# A nanobody against 5-hydroxyisourate hydrolase, swap by swap

Our target was 5-hydroxyisourate hydrolase, an enzyme of uric acid breakdown. The site spanned several of its strands and the neighboring loops, and the binder was a 117-residue nanobody.

Target sequence: MKNNPITTHVLDTSLGKPASGITIELLVQQDNKWRLLSSAVTNEDGRITDWQDNTWYQEKVDEQLFGTYKIVFLLEPYWQQQNLTAFYPSVDINFKLEDTRHHHIPLLLSPYGYSTYRGS

Starting nanobody: QLQLVESGGGLVQAGGSMRLSCAASGFTNIIQIGWHRQAPGKQRELVAKIFDGSIHYDDSVKGRFTISRDNTKNTVYLQMNSLKVEDTAVYYCAAVEEEDGDSRQYWGQGTQVTVSS

A model of the two together, with the target as the first chain:
Amino acid sequence: MKNNPITTHVLDTSLGKPASGITIELLVQQDNKWRLLSSAVTNEDGRITDWQDNTWYQEKVDEQLFGTYKIVFLLEPYWQQQNLTAFYPSVDINFKLEDTRHHHIPLLLSPYGYSTYRGS
Amino acid sequence: QLQLVESGGGLVQAGGSMRLSCAASGFTNIIQIGWHRQAPGKQRELVAKIFDGSIHYDDSVKGRFTISRDNTKNTVYLQMNSLKVEDTAVYYCAAVEEEDGDSRQYWGQGTQVTVSS
Repeated sequence: MKNNPITTHVLDTSLGKPASGITIELLVQQDNKWRLLSSAVTNEDGRITDWQDNTWYQEKVDEQLFGTYKIVFLLEPYWQQQNLTAFYPSVDINFKLEDTRHHHIPLLLSPYGYSTYRGS
Repeated sequence: QLQLVESGGGLVQAGGSMRLSCAASGFTNIIQIGWHRQAPGKQRELVAKIFDGSIHYDDSVKGRFTISRDNTKNTVYLQMNSLKVEDTAVYYCAAVEEEDGDSRQYWGQGTQVTVSS
């Protein structure tokens, strides 16, 4: 069984705590269009255990996964649960998968700002 | 142990200057480091941060505050000039460290800055 090649961690930097209950969608670019691969929800640690449908990577060799991806963080319910006004209803992050290493795409999140980077 | 220790706060008259320091110890991979503040009756808000060499300031402090970092001492500074009564707050150092895909935010104890008119 192959390990999940694309992971994330969502940290709420205004609270200094993991952000739980955030729905995340993963899409791949095919023929200049976005195709939804799967989704997940962040757990108590702000992580996903695996994508809800993992067949997109379990049934392929690593090099078949190379391409352009979009990870989408659906944030509006997270803000609403806290009764907060916030600037971002969602965050979309495009990235390239061009080698066989693990790709970790964290989100450092606050109501009016975010940062992302390639994590380890 | 991972630790952030602020220093440099105190009482200053409006129009004056003050420099805060934050010593970070035990950290090996700081992704972002900076300053937040909490005024009486308000939520903690970002003042300035350094992320991967990029600097961001809250609009209320642009042109008056300067954040800098000395990586050899693992210390971040906040130079605050042209201080206003509205800058009165407890100032907290905050750092995000990442280890093996685990990102955690750490806070210092806070240092009081009081700007008198």

Numbering runs sequentially along each chain, without an antibody scheme. All structures, and every gain or loss in binding, were computed predictions that no measurement confirmed.

Picture the site as a nonpolar patch, the target's Leu11, Pro106 and Leu108, flanked by His9, Ser115 and Tyr117. Beside it lay a more polar region around Arg47, His104 and the terminal Ser120. The nanobody's CDR3 loop reached across both, while CDR2 faced Ser115 and Tyr117. Each mutant was compared with the reference, meaning the best design up to that point.

## CDR3 at the leucine patch and the polar region

Let's begin with Ser103Met, which was predicted to stabilize the complex greatly. The binder's serine had hydrogen-bonded to the target's Tyr117. Methionine gave up that bond, kept the backbone bond to His9, and nestled against His9, Leu11, Pro106, Leu108 and Tyr117. Covering this largely nonpolar surface with a flexible, greasy chain probably explained the gain. This mutant became the reference.

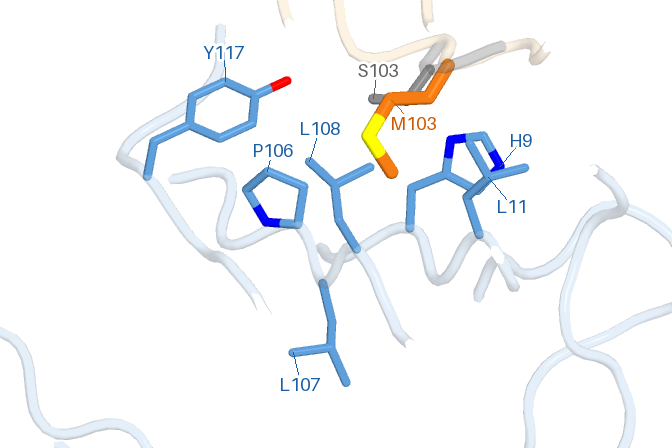
Ser103Met near the target's His9, Leu11, Pro106, Leu108 and Tyr117, with the old side chain gray, the new one orange and target residues blue. Each close-up shows one of several predicted models, with close polar atoms joined by dashes; only those that persist from model to model count as bonds in the text.

What about a ring there? Met103Tyr was far inferior by the score. The nanobody could no longer be placed reliably, leaving no contacts to compare with methionine's. A rigid, bulky phenol may simply not have fitted.

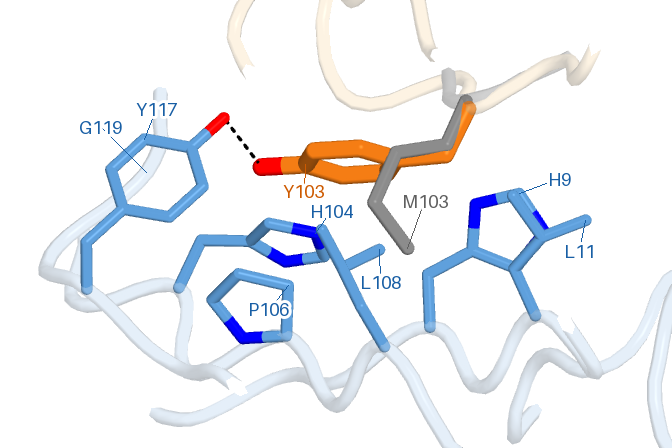
Met103Tyr among the target's His9, Leu11, Pro106, Leu108 and Tyr117.

Nearby in the loop, Gly101Trp was predicted to be neutral. Glycine's backbone had hydrogen-bonded to the target's His9, Arg47 and His104. Tryptophan lost the His9 bond but lay against His102, His104 and Gly119, perhaps an even trade. Glycine stayed.

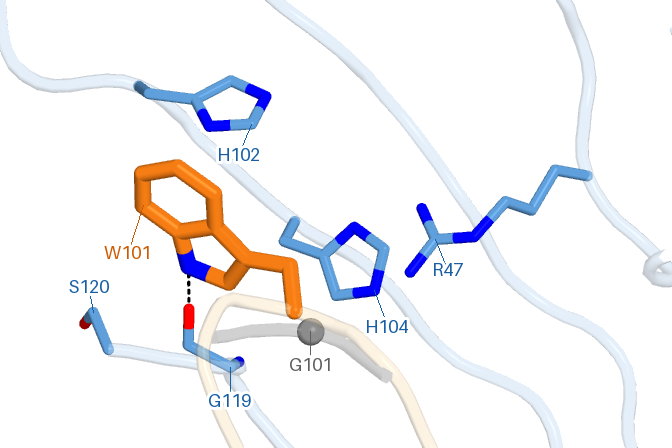
Gly101Trp beside the target's Arg47, His102, His104 and Gly119.

## The flanks of the site

The next mutant paired Lys49His in CDR2 with Gln105Phe in CDR3, and was predicted to be strongly deleterious. The lysine had hydrogen-bonded to the target's Ser115, while the glutamine had bonded to the backbone of Thr13 and touched Gly16. No dependable model of the complex emerged. Losing those polar contacts may have mattered, but we cannot blame either swap alone.

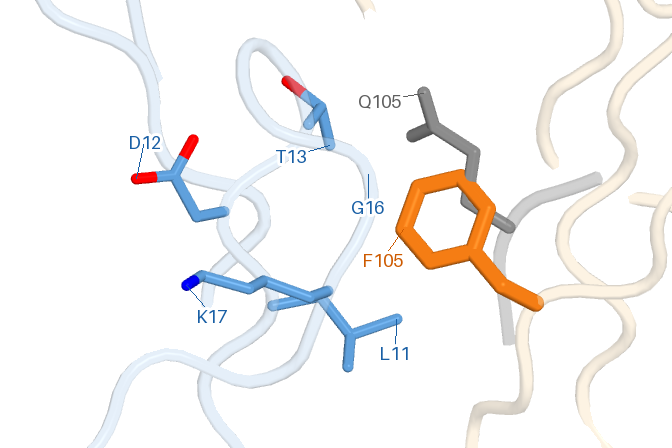
Gln105Phe near the target's Leu11, Thr13 and Gly16.

On the polar side, Gly101Lys left the score about level and was set aside. Of glycine's backbone bonds, only the one to the target's Arg47 survived. Lysine possibly compensated by leaning on His102, His104 and Ser120 and hydrogen-bonding to the Ser120 backbone.

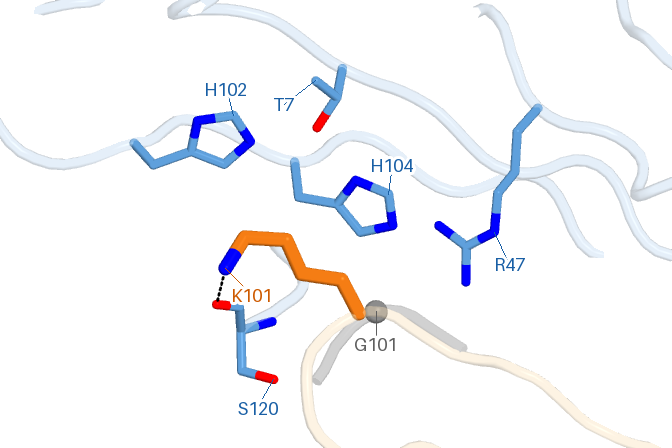
Gly101Lys with the target's Arg47, His102, His104 and Ser120.

## CDR2 over Leu108, Ser115 and Tyr117

Now consider Phe51Ile, which was predicted to destabilize the complex. The binder's phenylalanine had spanned the target's Leu108, Ser115 and Tyr117. Isoleucine only grazed the first two and missed the tyrosine, which suggested that being nonpolar was not enough without reach.

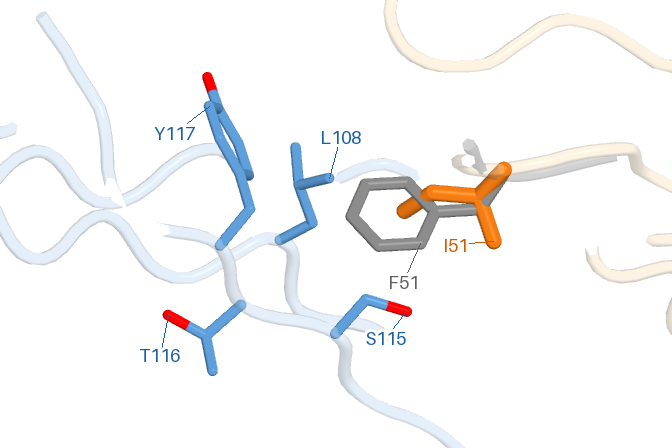
Phe51Ile opposite the target's Leu108, Ser115 and Tyr117.

With Phe51Asp, the predicted destabilization was large. Aspartate made a hydrogen bond to the target's Ser115, but all the ring's packing was gone. A charge near Leu108 probably also carried a cost in shedding water that the bond could not repay.

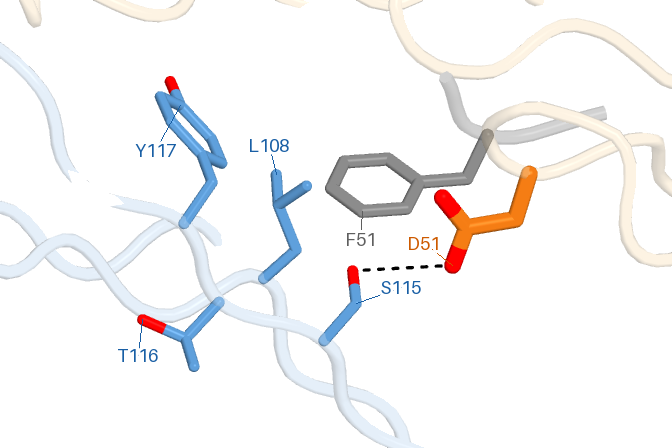
Phe51Asp beside the target's Leu108, Ser115 and Tyr117.

Phe51Met came out neutral in the prediction. Like the ring, methionine reached the target's Leu108, Ser115 and Tyr117, and elsewhere the binder's Glu98 gained a bond to the target's Ser120 backbone. A long nonpolar chain could apparently stand in for an aromatic one, though the reference kept phenylalanine.

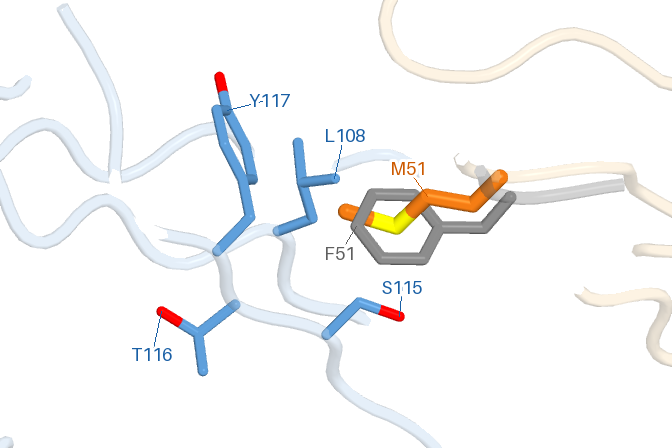
Phe51Met facing the target's Leu108, Ser115 and Tyr117.

## The CDR loops around Tyr117 and Ser120

Glu98Asp and Met103Pro came together in CDR3, and the pair was inferior by the score. Aspartate added a hydrogen bond to the target's Tyr117, which glutamate had only rested against. Proline still touched His9, Pro106 and Leu108, but lost Leu11 and Tyr117. The backbone bonds from binder positions 103 and 101 to His9 also disappeared. Proline, which has no amide hydrogen to donate, seemed the likelier cause, though neither swap was tested alone.

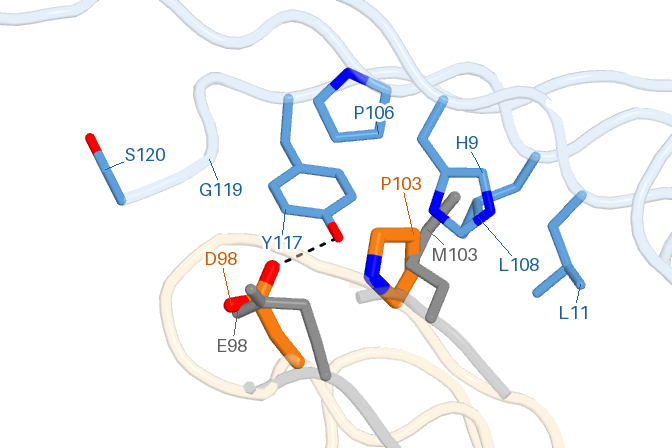
Met103Pro and Glu98Asp with the target's His9, Leu11, Pro106, Leu108 and Tyr117.

Gly101Ile was predicted to be deleterious. The backbone still bonded to the target's His9 and Arg47, but its bond to His104 gave way to side-chain contact with Arg47 and His104. A branched hydrocarbon with no polar group may have suited these surroundings poorly.

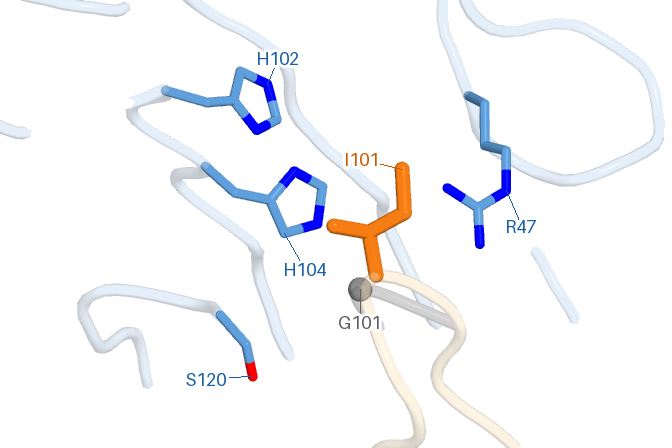
Gly101Ile near the target's Arg47, His102, His104 and Ser120.

Back in CDR2, Phe51Pro scored as inferior to the reference. Where the ring had covered the target's Leu108, Ser115 and Tyr117, proline made no lasting contact. The binder's Glu98 picked up a hydrogen bond to Tyr117, apparently too little to make up the difference.

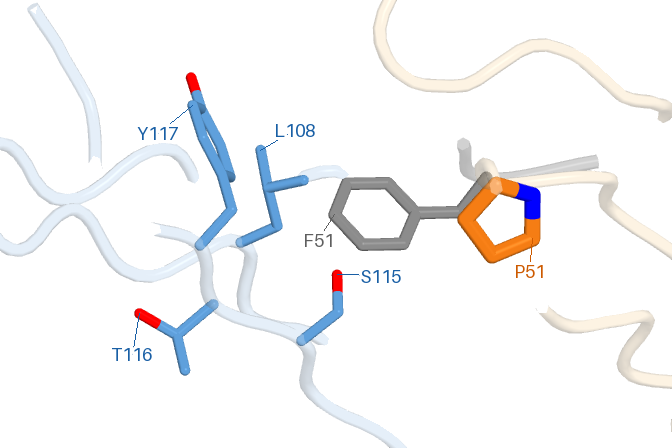
Phe51Pro with the target's Leu108, Ser115 and Tyr117.

At the same position, Phe51Thr was predicted to destabilize the complex. Threonine touched only the target's Ser115, giving up Leu108 and Tyr117. Like isoleucine, it seemed too short to bridge them.

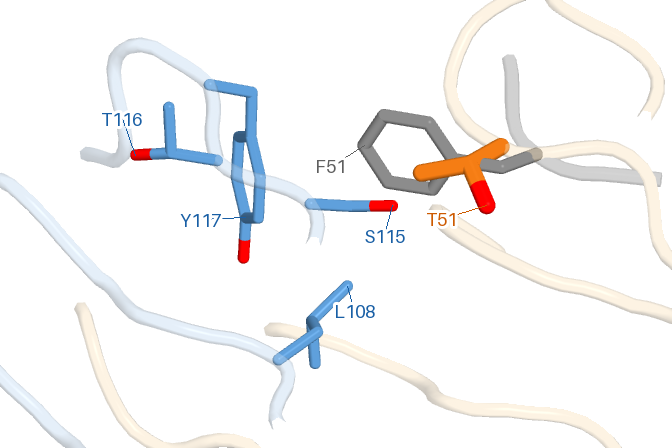
Phe51Thr opposite the target's Leu108, Ser115 and Tyr117.

In CDR3, Gly101Asn was predicted to be beneficial and became the reference, with Met103 retained. Asparagine kept the backbone bonds to the target's His9 and Arg47, exchanged the His104 bond for packing, and hydrogen-bonded to the Ser120 backbone. Recall that lysine had reached Ser120 but lost His9, while isoleucine had kept His9 without reaching Ser120. Managing both may have been asparagine's advantage in this background.

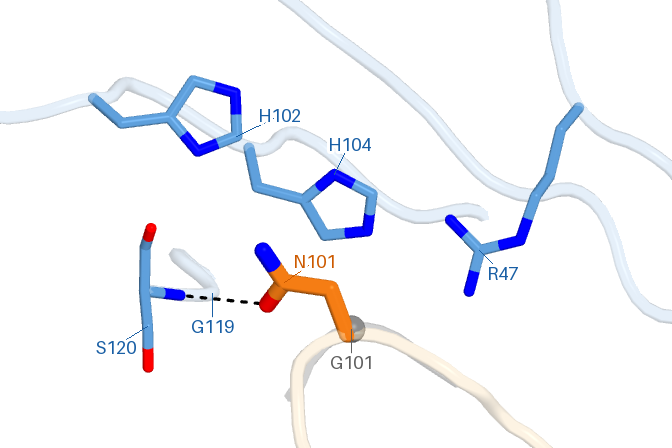
Gly101Asn among the target's Arg47, His104, Gly119 and Ser120.

Then came Asp52Phe in CDR2 with Glu98Asp in CDR3, a mutant that was superior by the score. Both swaps joined the reference. The binder's Asp52 had had no consistent partner, whereas phenylalanine settled against the target's Tyr117. Asp98 pressed on and hydrogen-bonded to that same tyrosine, which Glu98 had only brushed. The binder's Gln105 also gained contact with the target's Leu11. Tyrosine offers both a ring and a polar hydroxyl, so either swap could have helped, and we cannot divide the credit.

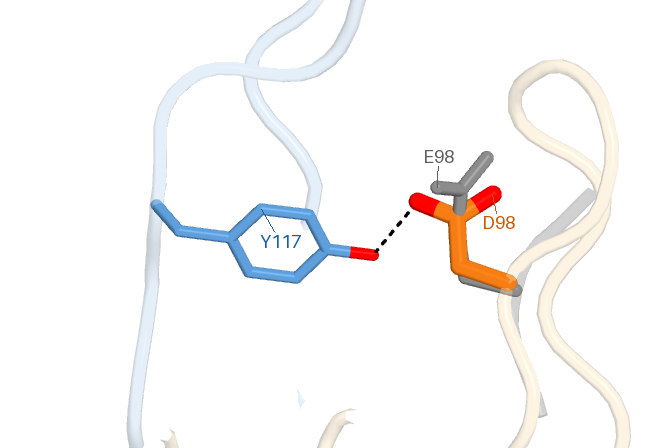
Glu98Asp beside the target's Tyr117.

Phe51Thr and Phe52Met, made together in CDR2, were predicted to be deleterious. Met52 still met the target's Tyr117, but Thr51 scarcely reached Leu108 and Ser115. The binder's Gln32 and Val96 also lost touch with Leu108, and its Lys49 lost the bond to Ser115. Threonine had already been unfavorable alone, so this told us little about methionine at 52.

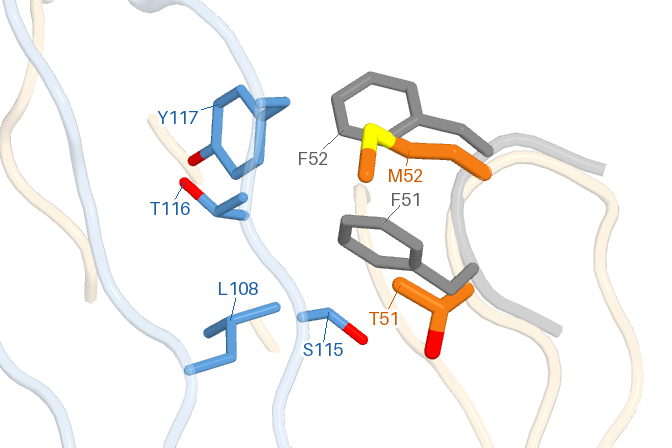
Phe51Thr and Phe52Met near the target's Leu108, Ser115 and Tyr117.

## CDR3 from Ser120 across to Leu11

For Asn101Asp, the predicted effect was neutral, and asparagine stayed. In this reference, Asn101 no longer bonded to the target's His9. Both residues bonded to Arg47 and the Ser120 backbone and lay against His104. Aspartate traded contact with Gly119 for Ser120 and added a hydrogen bond there. The contacts did not explain why that brought no gain.

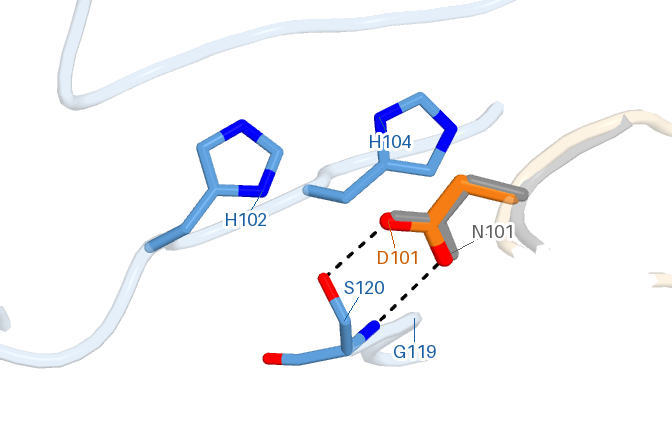
Asn101Asp with the target's His104, Gly119 and Ser120.

Met103Ser, a return to the starting residue, was predicted to destabilize the complex severely. Serine hydrogen-bonded to the target's His9 but supplied none of methionine's packing. The binder's Gln32 and Val96 also lost the target's Leu108, and its Gln105 lost Leu11. Methionine therefore seemed to help seat the surrounding interface as well as cover its own patch.

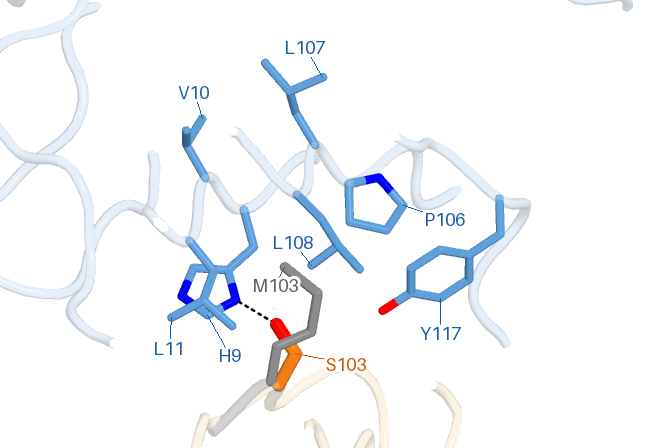
Met103Ser among the target's His9, Leu11, Pro106, Leu108 and Tyr117.

## The interface as a whole

The best design overall carried Asp52Phe, Glu98Asp, Gly101Asn and Ser103Met. It was far superior to the start by the score, and its interface was modelled with confidence.

Final nanobody: QLQLVESGGGLVQAGGSMRLSCAASGFTNIIQIGWHRQAPGKQRELVAKIFFGSIHYDDSVKGRFTISRDNTKNTVYLQMNSLKVEDTAVYYCAAVEDEDNDMRQYWGQGTQVTVSS

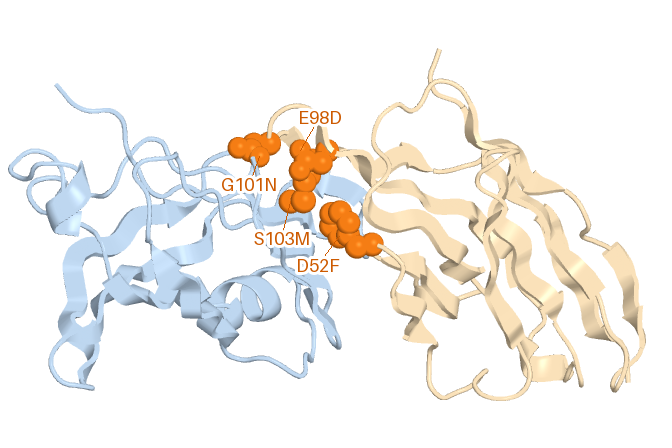
The whole final complex, with the target pale blue, the binder pale orange and the side chains that differ from the start as orange spheres.

So what did this target want from a binder? Above all, the predictions favored nonpolar side chains of the proper reach and shape. At binder position 103 that meant methionine, spread over the target's Leu11, Pro106 and Leu108. At position 51 it meant phenylalanine or methionine, long enough to span Leu108, Ser115 and Tyr117.

Around that core, they favored Phe52 and Asp98 as a pair against the target's Tyr117, and a compact polar residue at 101, asparagine or aspartate, near Ser120. The best design also retained polar links from the binder's Lys49, Asp102 and Gln105 to the target's Ser115, Arg47 and Thr13 respectively, though none was tested alone.

The predictions argued against serine or tyrosine at 103, and probably proline too. They also disfavored short or branched residues at 51, especially aspartate, along with isoleucine at 101 and the combination of Lys49His with Gln105Phe. At both 51 and 103, a hydrogen bond was a poor predicted substitute for broad nonpolar contact.